Scientist: What surface does this 63-residue minibinder cover on its target, a MarR family winged helix-turn-helix transcriptional regulator from Nocardia xishanensis?

The target sequence is: MAERRIGYLLKELDRLIEARFDDDLAAGGLSRRHWQLLHTLSEGPHSADELRDALAPFWKAEGEWEIEIRDLSSAGLIDGDAASVALTAAGRTAHDETFVRIAERRRAMASGVEPGQFATTVRVLAQMIGNLAGGGRAGELSSN

The starting binder is: QISLREMILRIAKEMEKIEERARRRVRRRRRRRRRRGSSEEEEEEFQEEIDKALMEMALSLLF

Modelled complex:
């Protein structure tokens, strides 16, 4: 009973975070991968290799990388070459407008949530993840 | 492509870094308080600032 309720809440929260993030990006015509590139470049120009290294945890296929770069370049949001990729003025505008939308979403999600409650929730979830991942011995714990 | 599990663990790790710095600041404030007599209200406000910073950092990592 209680496990189904917490598991449902976790899955629902994950779904809503993802869906609302995608909504906020789509309002500016951006995919999640477009956003990752624009946001990384908002800190300054990067070489293509620096971009790949920064985004590797999120991107696996080299083809996705080139497609997304081509999309942004074709839309006039980035320019440069392999040594230095940077936001254009239009790319800066698209980034900043989207960033405001995301910030508004963050505030809405935090409404009515005390900061100490939020921090405690993260620690409890991390502890439970650690308990399940670290407690396994052969034959003693049945994965659920 | 980061799972909710990975996001939670990353957030918790970053929270530990902020808290480690904050513990040193709390110890320094308590030593100054003994010398200068700062109030408990000032320490409560400092803790609230830390909790707020933790939540803001955590929310930034979700999006």
């Amino acid at each position: 009973m209680a496990e189904r309720r917490i598991g449902y809440l976790l899955k629902e929260l994950d779904r809503l975070i993802e869906a609302r993030f995608d909504d906020d990006l789509a309002a500016g015509g951006l995919s999640r991968r477009h956003w990752q590139l624009l946001h990384t470049l908002s800190e300054g120009p990067h070489s293509a290799d620096e971009l790949r290294d920064a985004l590797a945890p999120f991107w696996k296929a080299e083809g996705e990388w080139e497609i997304e770069i081509r999309d942004l370049s074709s839309a006039g949001l980035i320019d440069g070459d392999a040594a230095s990729v940077a936001l254009t003025a239009a790319g800066r505008t698209a980034h900043d407008e989207t960033f405001v939308r995301i910030a508004e979403r963050r505030r809405a999600m935090a409404s009515g949530v005390e900061p100490g409650q939020f921090a405690t929730t993260v620690r409890v979830l991390a502890q439970m993840i650690g308990n399940l991942a670290g407690g396994g011995r052969a034959g003693e714990l049945s994965s659920n | 492509q980061i799972s909710l599990r990975e996001m939670i663990l990353r957030i918790a790790k970053e929270m530990e870094k902020i808290e480690e710095r904050a513990r040193r600041r709390v110890r320094r404030r308590r030593r100054r308080r003994r010398r200068r007599g700062s109030s408990e209200e000032e320490e409560e406000e400092f803790q609230e600032e830390i909790d707020k910073a933790l939540m803001e950092m955590a929310l930034s990592l979700l999006f």

Colleague: Mainly a helical, largely hydrophobic surface that includes the target's Pro115, Phe118, Val122, Ala126 and Ile129, along with Ile17, Phe21 and the charged Arg106 and Arg123. The binder lays two helices across it. All structures and binding effects here are computed, not measured.

Scientist: Is binding enhanced by the binder substitutions L4V, K52R and L62R?

Colleague: No, it is predicted to diminish. In the starting binder, Leu4 rests against target Asp14, Lys52 grazes target Pro115, and Leu62 brushes target Ile17, Met109 and Phe118. The mutant cannot be placed reliably. A charge beside that last, nonpolar patch may be costly, but any of the three substitutions could be responsible.

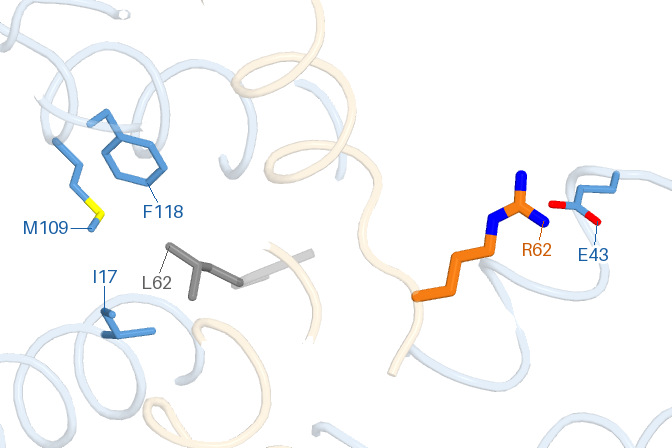
L62R overlaid on the earlier pose, with the old side chain gray, the new one orange, and target Ile17, Glu43, Met109 and Phe118 blue. Here and below, any dashes link polar atoms that lie close in one sampled model; the text goes by what most predictions agree on, which may be fewer bonds.

Scientist: Is the effect of Q1M, I2V and I8S on affinity positive, negative or null?

Colleague: Negative, as modelled. Binder Gln1 and Ile2 lie by target Phe58, while Ile8, in the first helix, nestles against target Leu125, Ala126 and Ile129. No dependable bound structure emerges. Small, polar serine probably suits that patch poorly, though it is not tested alone here.

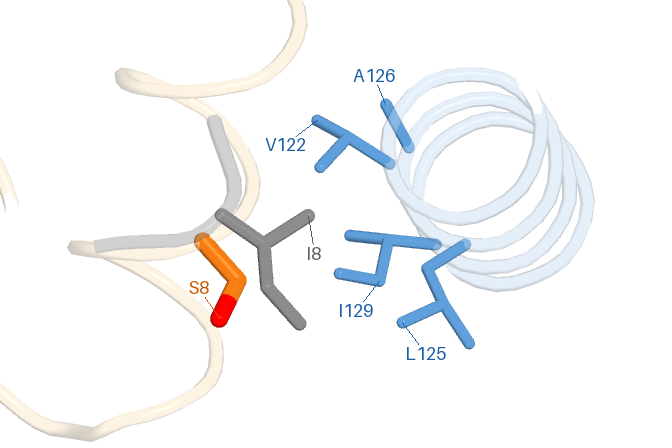
I8S overlaid on the earlier pose, with target Val122, Leu125, Ala126 and Ile129.

Scientist: In short, what is the expected effect of L4F, E16D and E48Y?

Colleague: They are expected to enhance binding, and all three carry forward. Binder Phe4 keeps leucine's contact with target Asp14 and adds Leu13. Neither glutamate has a steady partner, whereas Asp16 forms a salt bridge with target Arg123 and Tyr48 lies against target Pro115. Binder Ile2 leaves target Phe58, but the gains together seem to outweigh that.

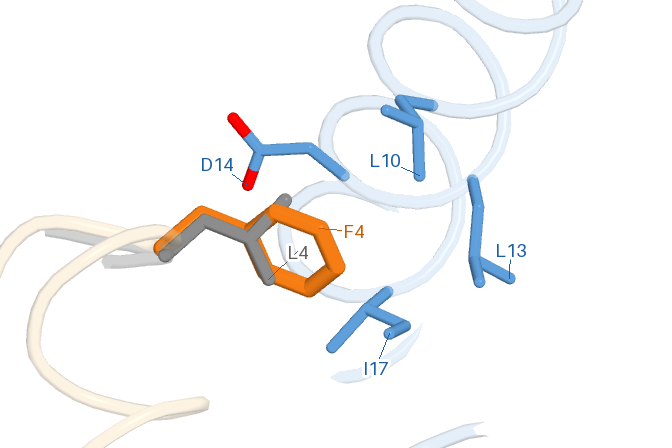
L4F with target Leu10, Leu13, Asp14 and Ile17.

Scientist: Does the M55K mutant outperform the best design so far?

Colleague: No, it is predicted to underperform, and its placement is uncertain. Met55, in the binder's second helix, sits among target Ala110, Pro115 and Phe118. Lysine has similar reach, but its charged tip is probably unwelcome in such nonpolar surroundings.

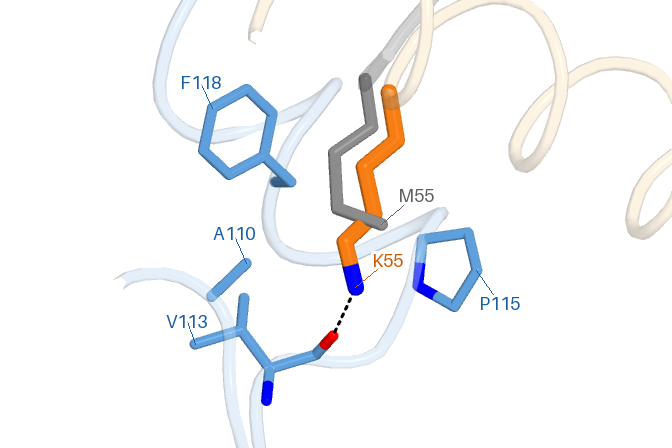
M55K with target Ala110, Val113, Pro115 and Phe118.

Scientist: Is complex formation favoured or disfavoured by M15Q and S60Y?

Colleague: Disfavoured, in the prediction. Binder Met15 covers target Ala119, Val122 and Arg123, and binder Ser60 has a backbone hydrogen bond to target Arg106. Glutamine adds polarity and tyrosine adds bulk, but without a trustworthy structure for the mutant, the cause stays open.

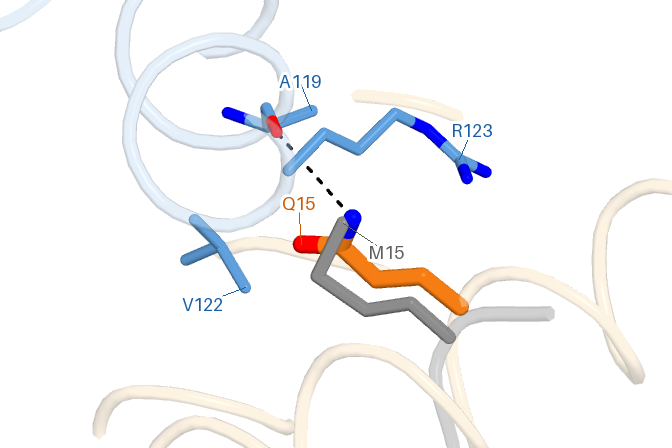
M15Q with target Ala119, Val122 and Arg123.

Scientist: Would swapping the best design so far for the mutant with Q1S and I2M improve it?

Colleague: Yes, a predicted improvement, so both stay. The binder's first residue trades a faint touch on target Arg32 for one on Pro57, and the second has no steady partner before or after. The contacts don't explain this gain.

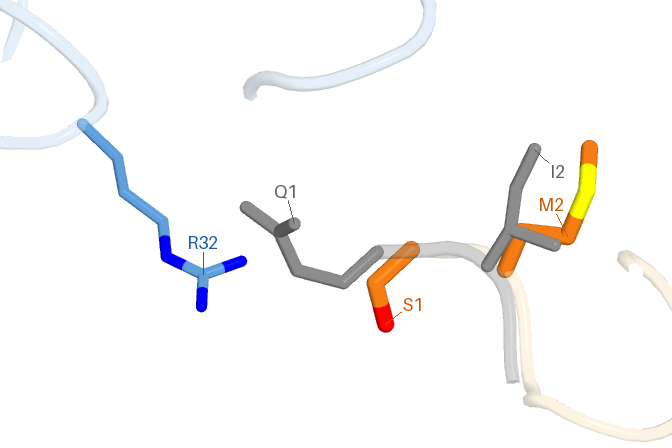
Q1S and I2M with target Arg32.

Scientist: Is binding enhanced by L9E?

Colleague: No, modelled binding is diminished. Leu9, in the binder's first helix, leans on target Ala126 and Ile129, while glutamate keeps only Ile129. A carboxylate is costly to strip of water, and neither of those side chains can compensate, which may explain the loss.

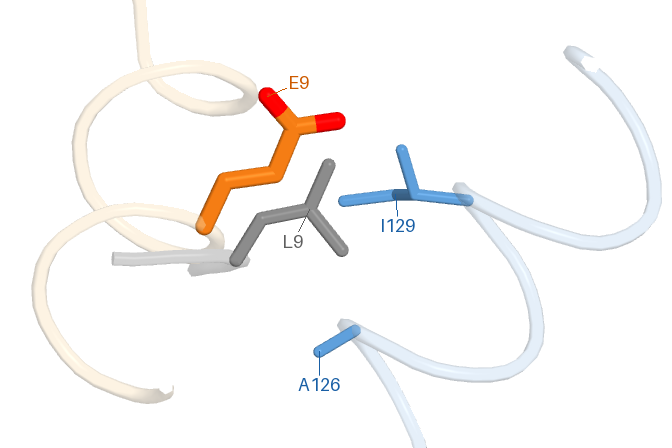
L9E with target Ala126 and Ile129.

Scientist: Is the effect of R5A on affinity positive, negative or null?

Colleague: Positive, as computed, and it is kept. Alanine retains arginine's contact with target Ile129, and neighbouring binder Phe4 now reaches target Ile17. Perhaps a small, helix-friendly side chain lets this end of the helix settle more snugly.

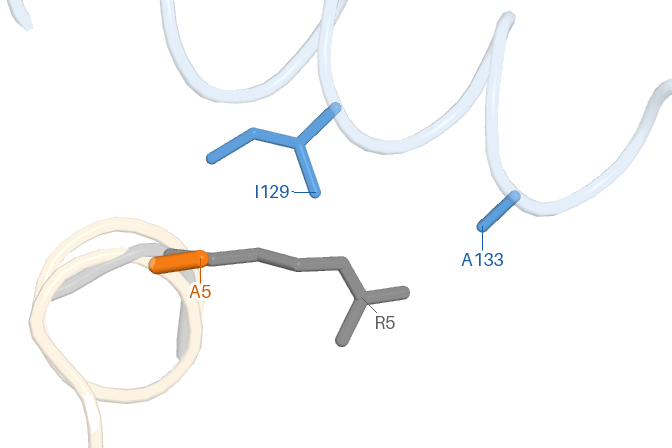
R5A with target Ile129 and Ala133.

Scientist: Briefly, what should L9I and E19F do to binding?

Colleague: They are expected to diminish it greatly. Binder Ile9 still meets target Ala126 and Ile129, but Phe19 only skims target Arg123, where glutamate makes a salt bridge. Binder Phe4 also loses target Leu13 and Ile17. The missing charge pair is a plausible cause, though isoleucine's branching could also disturb the fit.

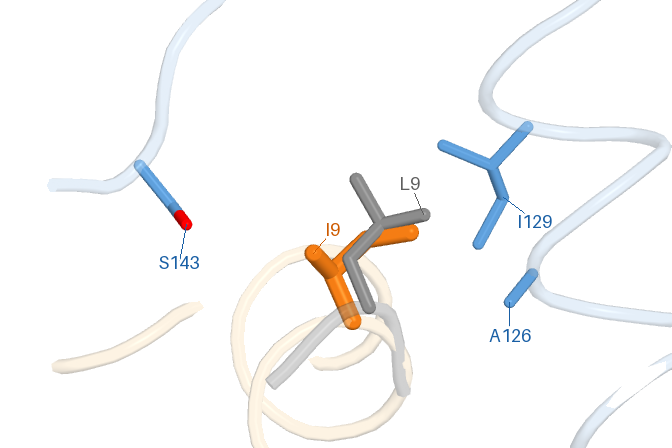
L9I with target Ala126, Ile129 and Ser143.

Scientist: Does the mutant with F4I, L9F and R10A outperform the best design so far?

Colleague: No, it underperforms by a wide predicted margin. Binder Ile4 keeps target Asp14 but lacks phenylalanine's reach to Leu13 and Ile17. Binder Phe9 loses target Ile129 and hardly meets Ala126. Ala10 finds target Pro57 and Phe58, where arginine has no steady partner, but that apparently cannot repay the lost packing.

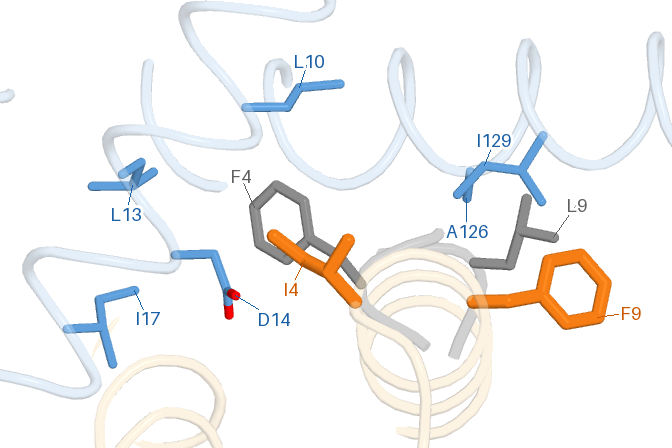
F4I and L9F with target Leu13, Asp14, Ile17, Ala126 and Ile129.

Scientist: Do A12G, M55G and F63I favour or disfavour complex formation?

Colleague: They are predicted to disfavour it strongly, leaving no credible bound arrangement. The binder's terminal Phe63 fits among target Ile17, Phe21, Arg105, Arg106 and Met109, and isoleucine offers less surface. Glycine removes the Met55 side chain and the Ala12 methyl near target Val122 and Ala126, and may loosen both helices. These effects cannot be separated.

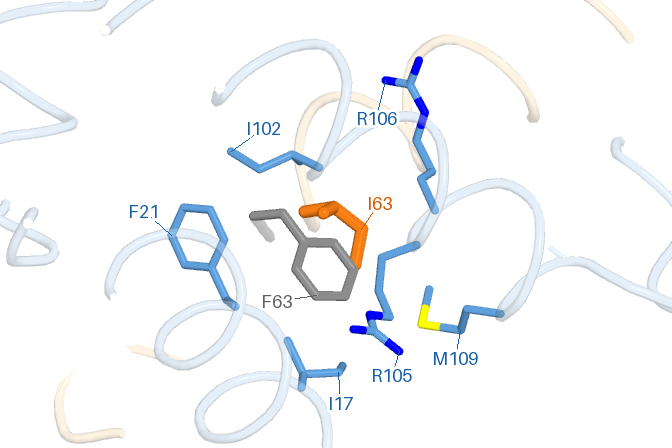
F63I with target Ile17, Phe21, Ile102, Arg105, Arg106 and Met109.

Scientist: Would switching to L9F and D51N be an improvement?

Colleague: No, a large predicted setback. Binder Asn51 touches target Pro115 and Gly116 just as aspartate does, while Phe9 again gives up leucine's packing for a glancing touch on target Ala126. That suggests the ring fits poorly, although losing the charge at position 51 could contribute.

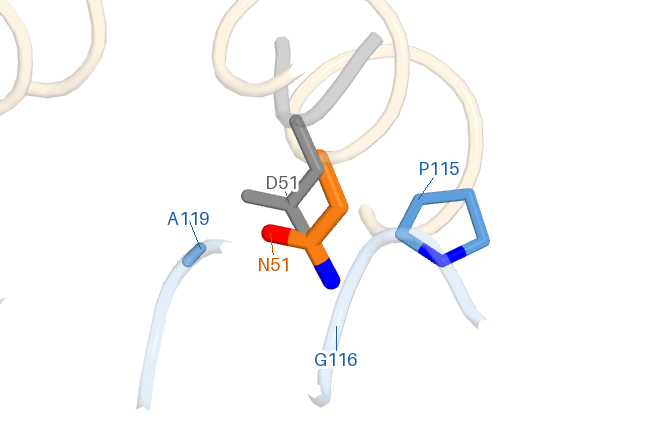
D51N with target Pro115, Gly116 and Ala119.

Scientist: Is binding enhanced by R30F, E40P and A58G?

Colleague: Yes, enhanced in the prediction, and all three are retained. Binder positions 30 and 40 have no lasting target contact before or after. Gly58 has less contact with target Phe118 than alanine does, and binder Phe4 loses target Ile17. Nothing in these contacts accounts for the improvement.

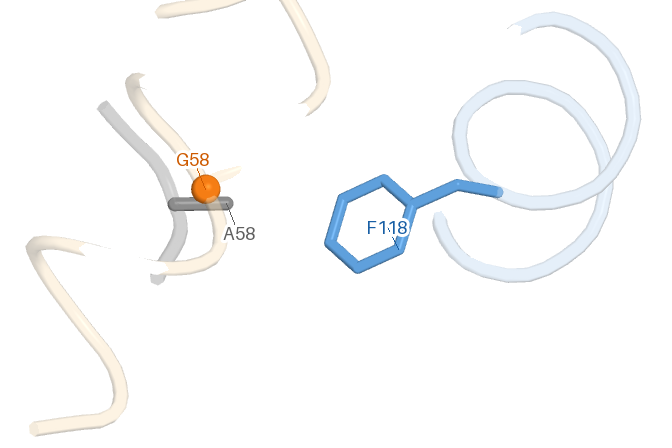
A58G with target Phe118.

Scientist: Is the effect of D51Y, M55Y and S60W positive, negative or null?

Colleague: Strongly negative for computed affinity. Binder Tyr51 keeps target Pro115 but not Gly116, and Tyr55 leaves methionine's pocket to hydrogen-bond with target Arg107. Trp60 keeps the backbone bond to target Arg106 and adds Phe99. The binder shifts, separating its Lys52, Leu62 and Phe63 from target Pro115, Ile17 and Phe21, respectively. The combined bulk may be more than the original fit allows.

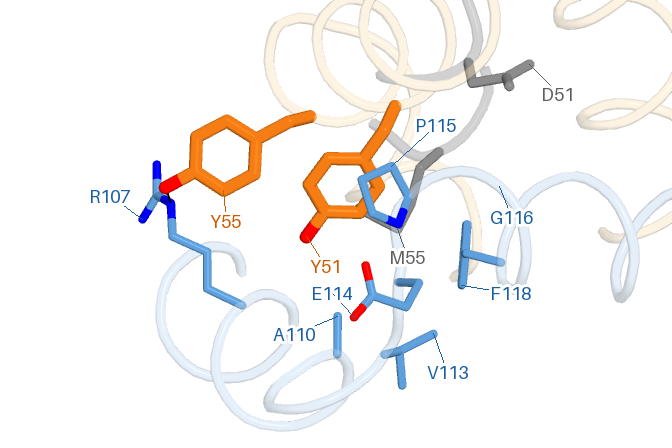
D51Y and M55Y with target Arg107, Ala110, Pro115, Gly116 and Phe118.

Scientist: What is the expected effect of I8S on its own?

Colleague: It is expected to diminish binding sharply. Isoleucine spans target Leu125, Ala126 and Ile129, whereas serine scarcely reaches Ile129. Binder Leu9 loses target Ala126, and binder Met15 loses target Ala119. Phe4 gains target Ile17 and a backbone hydrogen bond to Asp14, but that is no rescue. Ile8 appears to anchor the first helix.

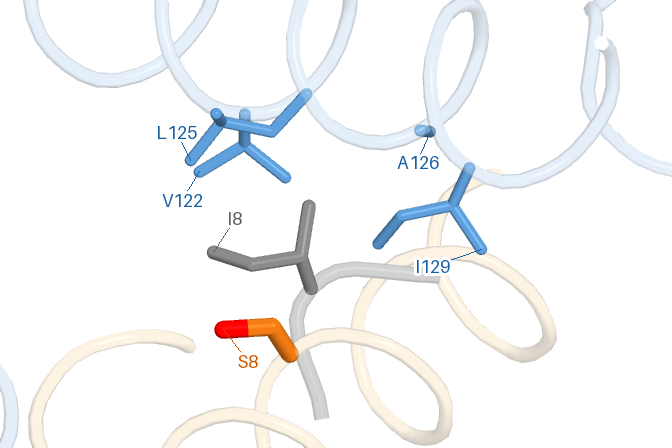
I8S with target Val122, Leu125, Ala126 and Ile129.

Scientist: Is it fair to say that the mutant with Q47N, M55Q and S60Q outperforms the best design so far?

Colleague: No, it is predicted to underperform. Binder position 47 has no steady partner either way. Gln55 keeps target Pro115 and Phe118 and hydrogen-bonds to the Val113 backbone, but loses Ala110. Gln60 rests on target Arg106 without serine's backbone bond. The new polar contact seemingly fails to cover those losses.

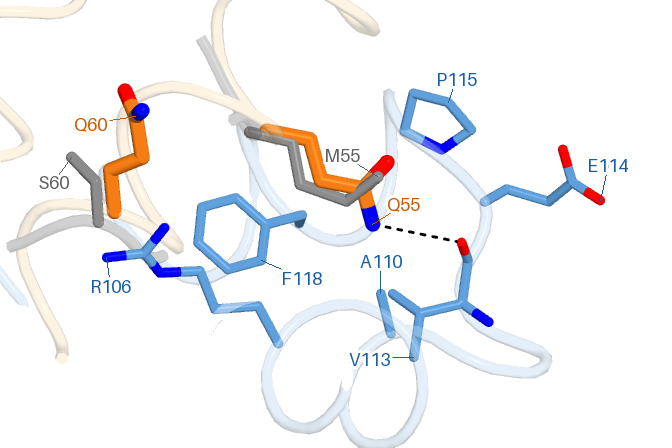
M55Q and S60Q with target Arg106, Ala110, Val113, Pro115 and Phe118.

Scientist: Is complex formation favoured or disfavoured by M15R and M55Q?

Colleague: Heavily disfavoured, as modelled. Binder Arg15 holds none of methionine's contacts, and both salt bridges to target Arg123 disappear, perhaps because the new arginine repels it or competes for binder Asp16 and Glu19. Gln55 again bonds to target Val113 but keeps only Phe118 from its pocket. Binder Leu54 gains target Ala119, apparently too little to compensate.

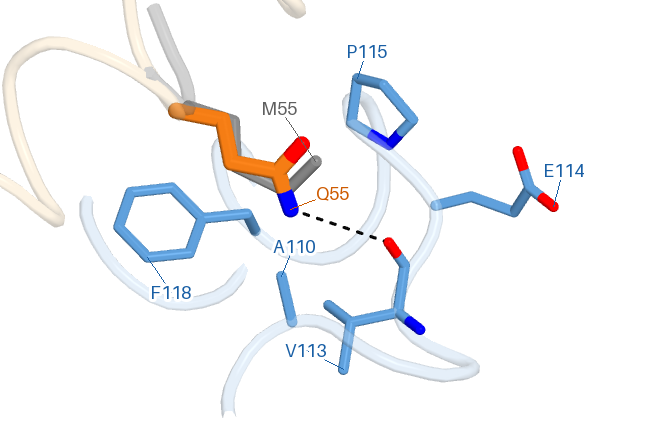
M55Q with target Ala110, Val113, Pro115 and Phe118.

Scientist: Would adopting I11L, M15W and M55N improve the binder?

Colleague: No, the prediction is a major setback. The binder shifts: Leu11 adds target Phe118 to Val122, and Trp15 meets target Phe118 and Ala119 but loses Val122 and Arg123. Asn55 leaves its pocket for target His39 and Phe99. Binder Asp51 gains a salt bridge to target Arg107, but it and Tyr48 lose target Pro115, and Phe4 loses target Leu13. Replacing one methionine with a bulky residue and the other with a short polar one may undo the fit.

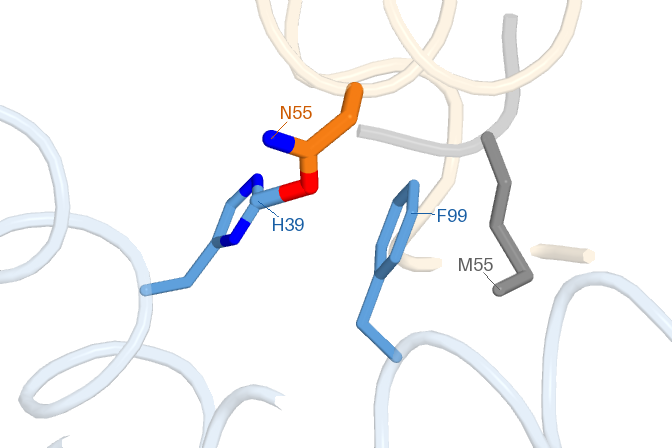
M55N with target His39 and Phe99, the old binder overlaid on the new pose.

Scientist: Which design is best overall?

Colleague: The one carrying Q1S, I2M, L4F, R5A, E16D, R30F, E40P, E48Y and A58G. It is predicted to bind far better than the start, with a confidently modelled interface.

Its sequence is: SMSFAEMILRIAKEMDKIEERARRRVRRRFRRRRRRGSSPEEEEEFQYEIDKALMEMGLSLLF

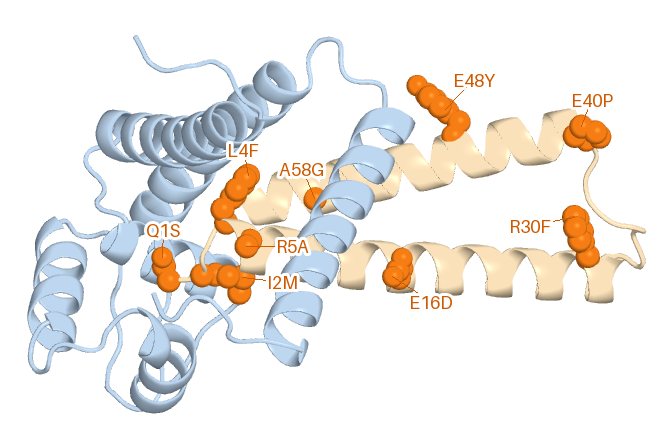
The final complex, with the target pale blue, the binder pale orange and side chains that differ from the start as orange spheres.

Scientist: So what does this target want from a binder?

Colleague: The predictions favour well-fitted hydrophobic side chains on both helices. On the binder's first helix, that means Ile8 and Leu9 against target Ala126 and Ile129, Ile11 and Met15 over target Val122, and small alanine at position 5. On the second, it means flexible, nonpolar Met55 among target Ala110, Pro115 and Phe118. Leu59, Leu62 and Phe63 cover the patch around target Ile17 and Met109, beside Ser60's backbone bond to target Arg106.

The predictions also favour aromatic rings at binder positions 4 and 48, and acids at 16 and 19 facing target Arg123, though only positions 5, 8, 9 and 55 have evidence from single substitutions. They argue against serine at 8, charge at 9 or 55 and, less certainly, a ring at 9 or polar or bulky replacements for Met15 and Met55. New hydrogen bonds and salt bridges look most useful when that hydrophobic packing stays intact.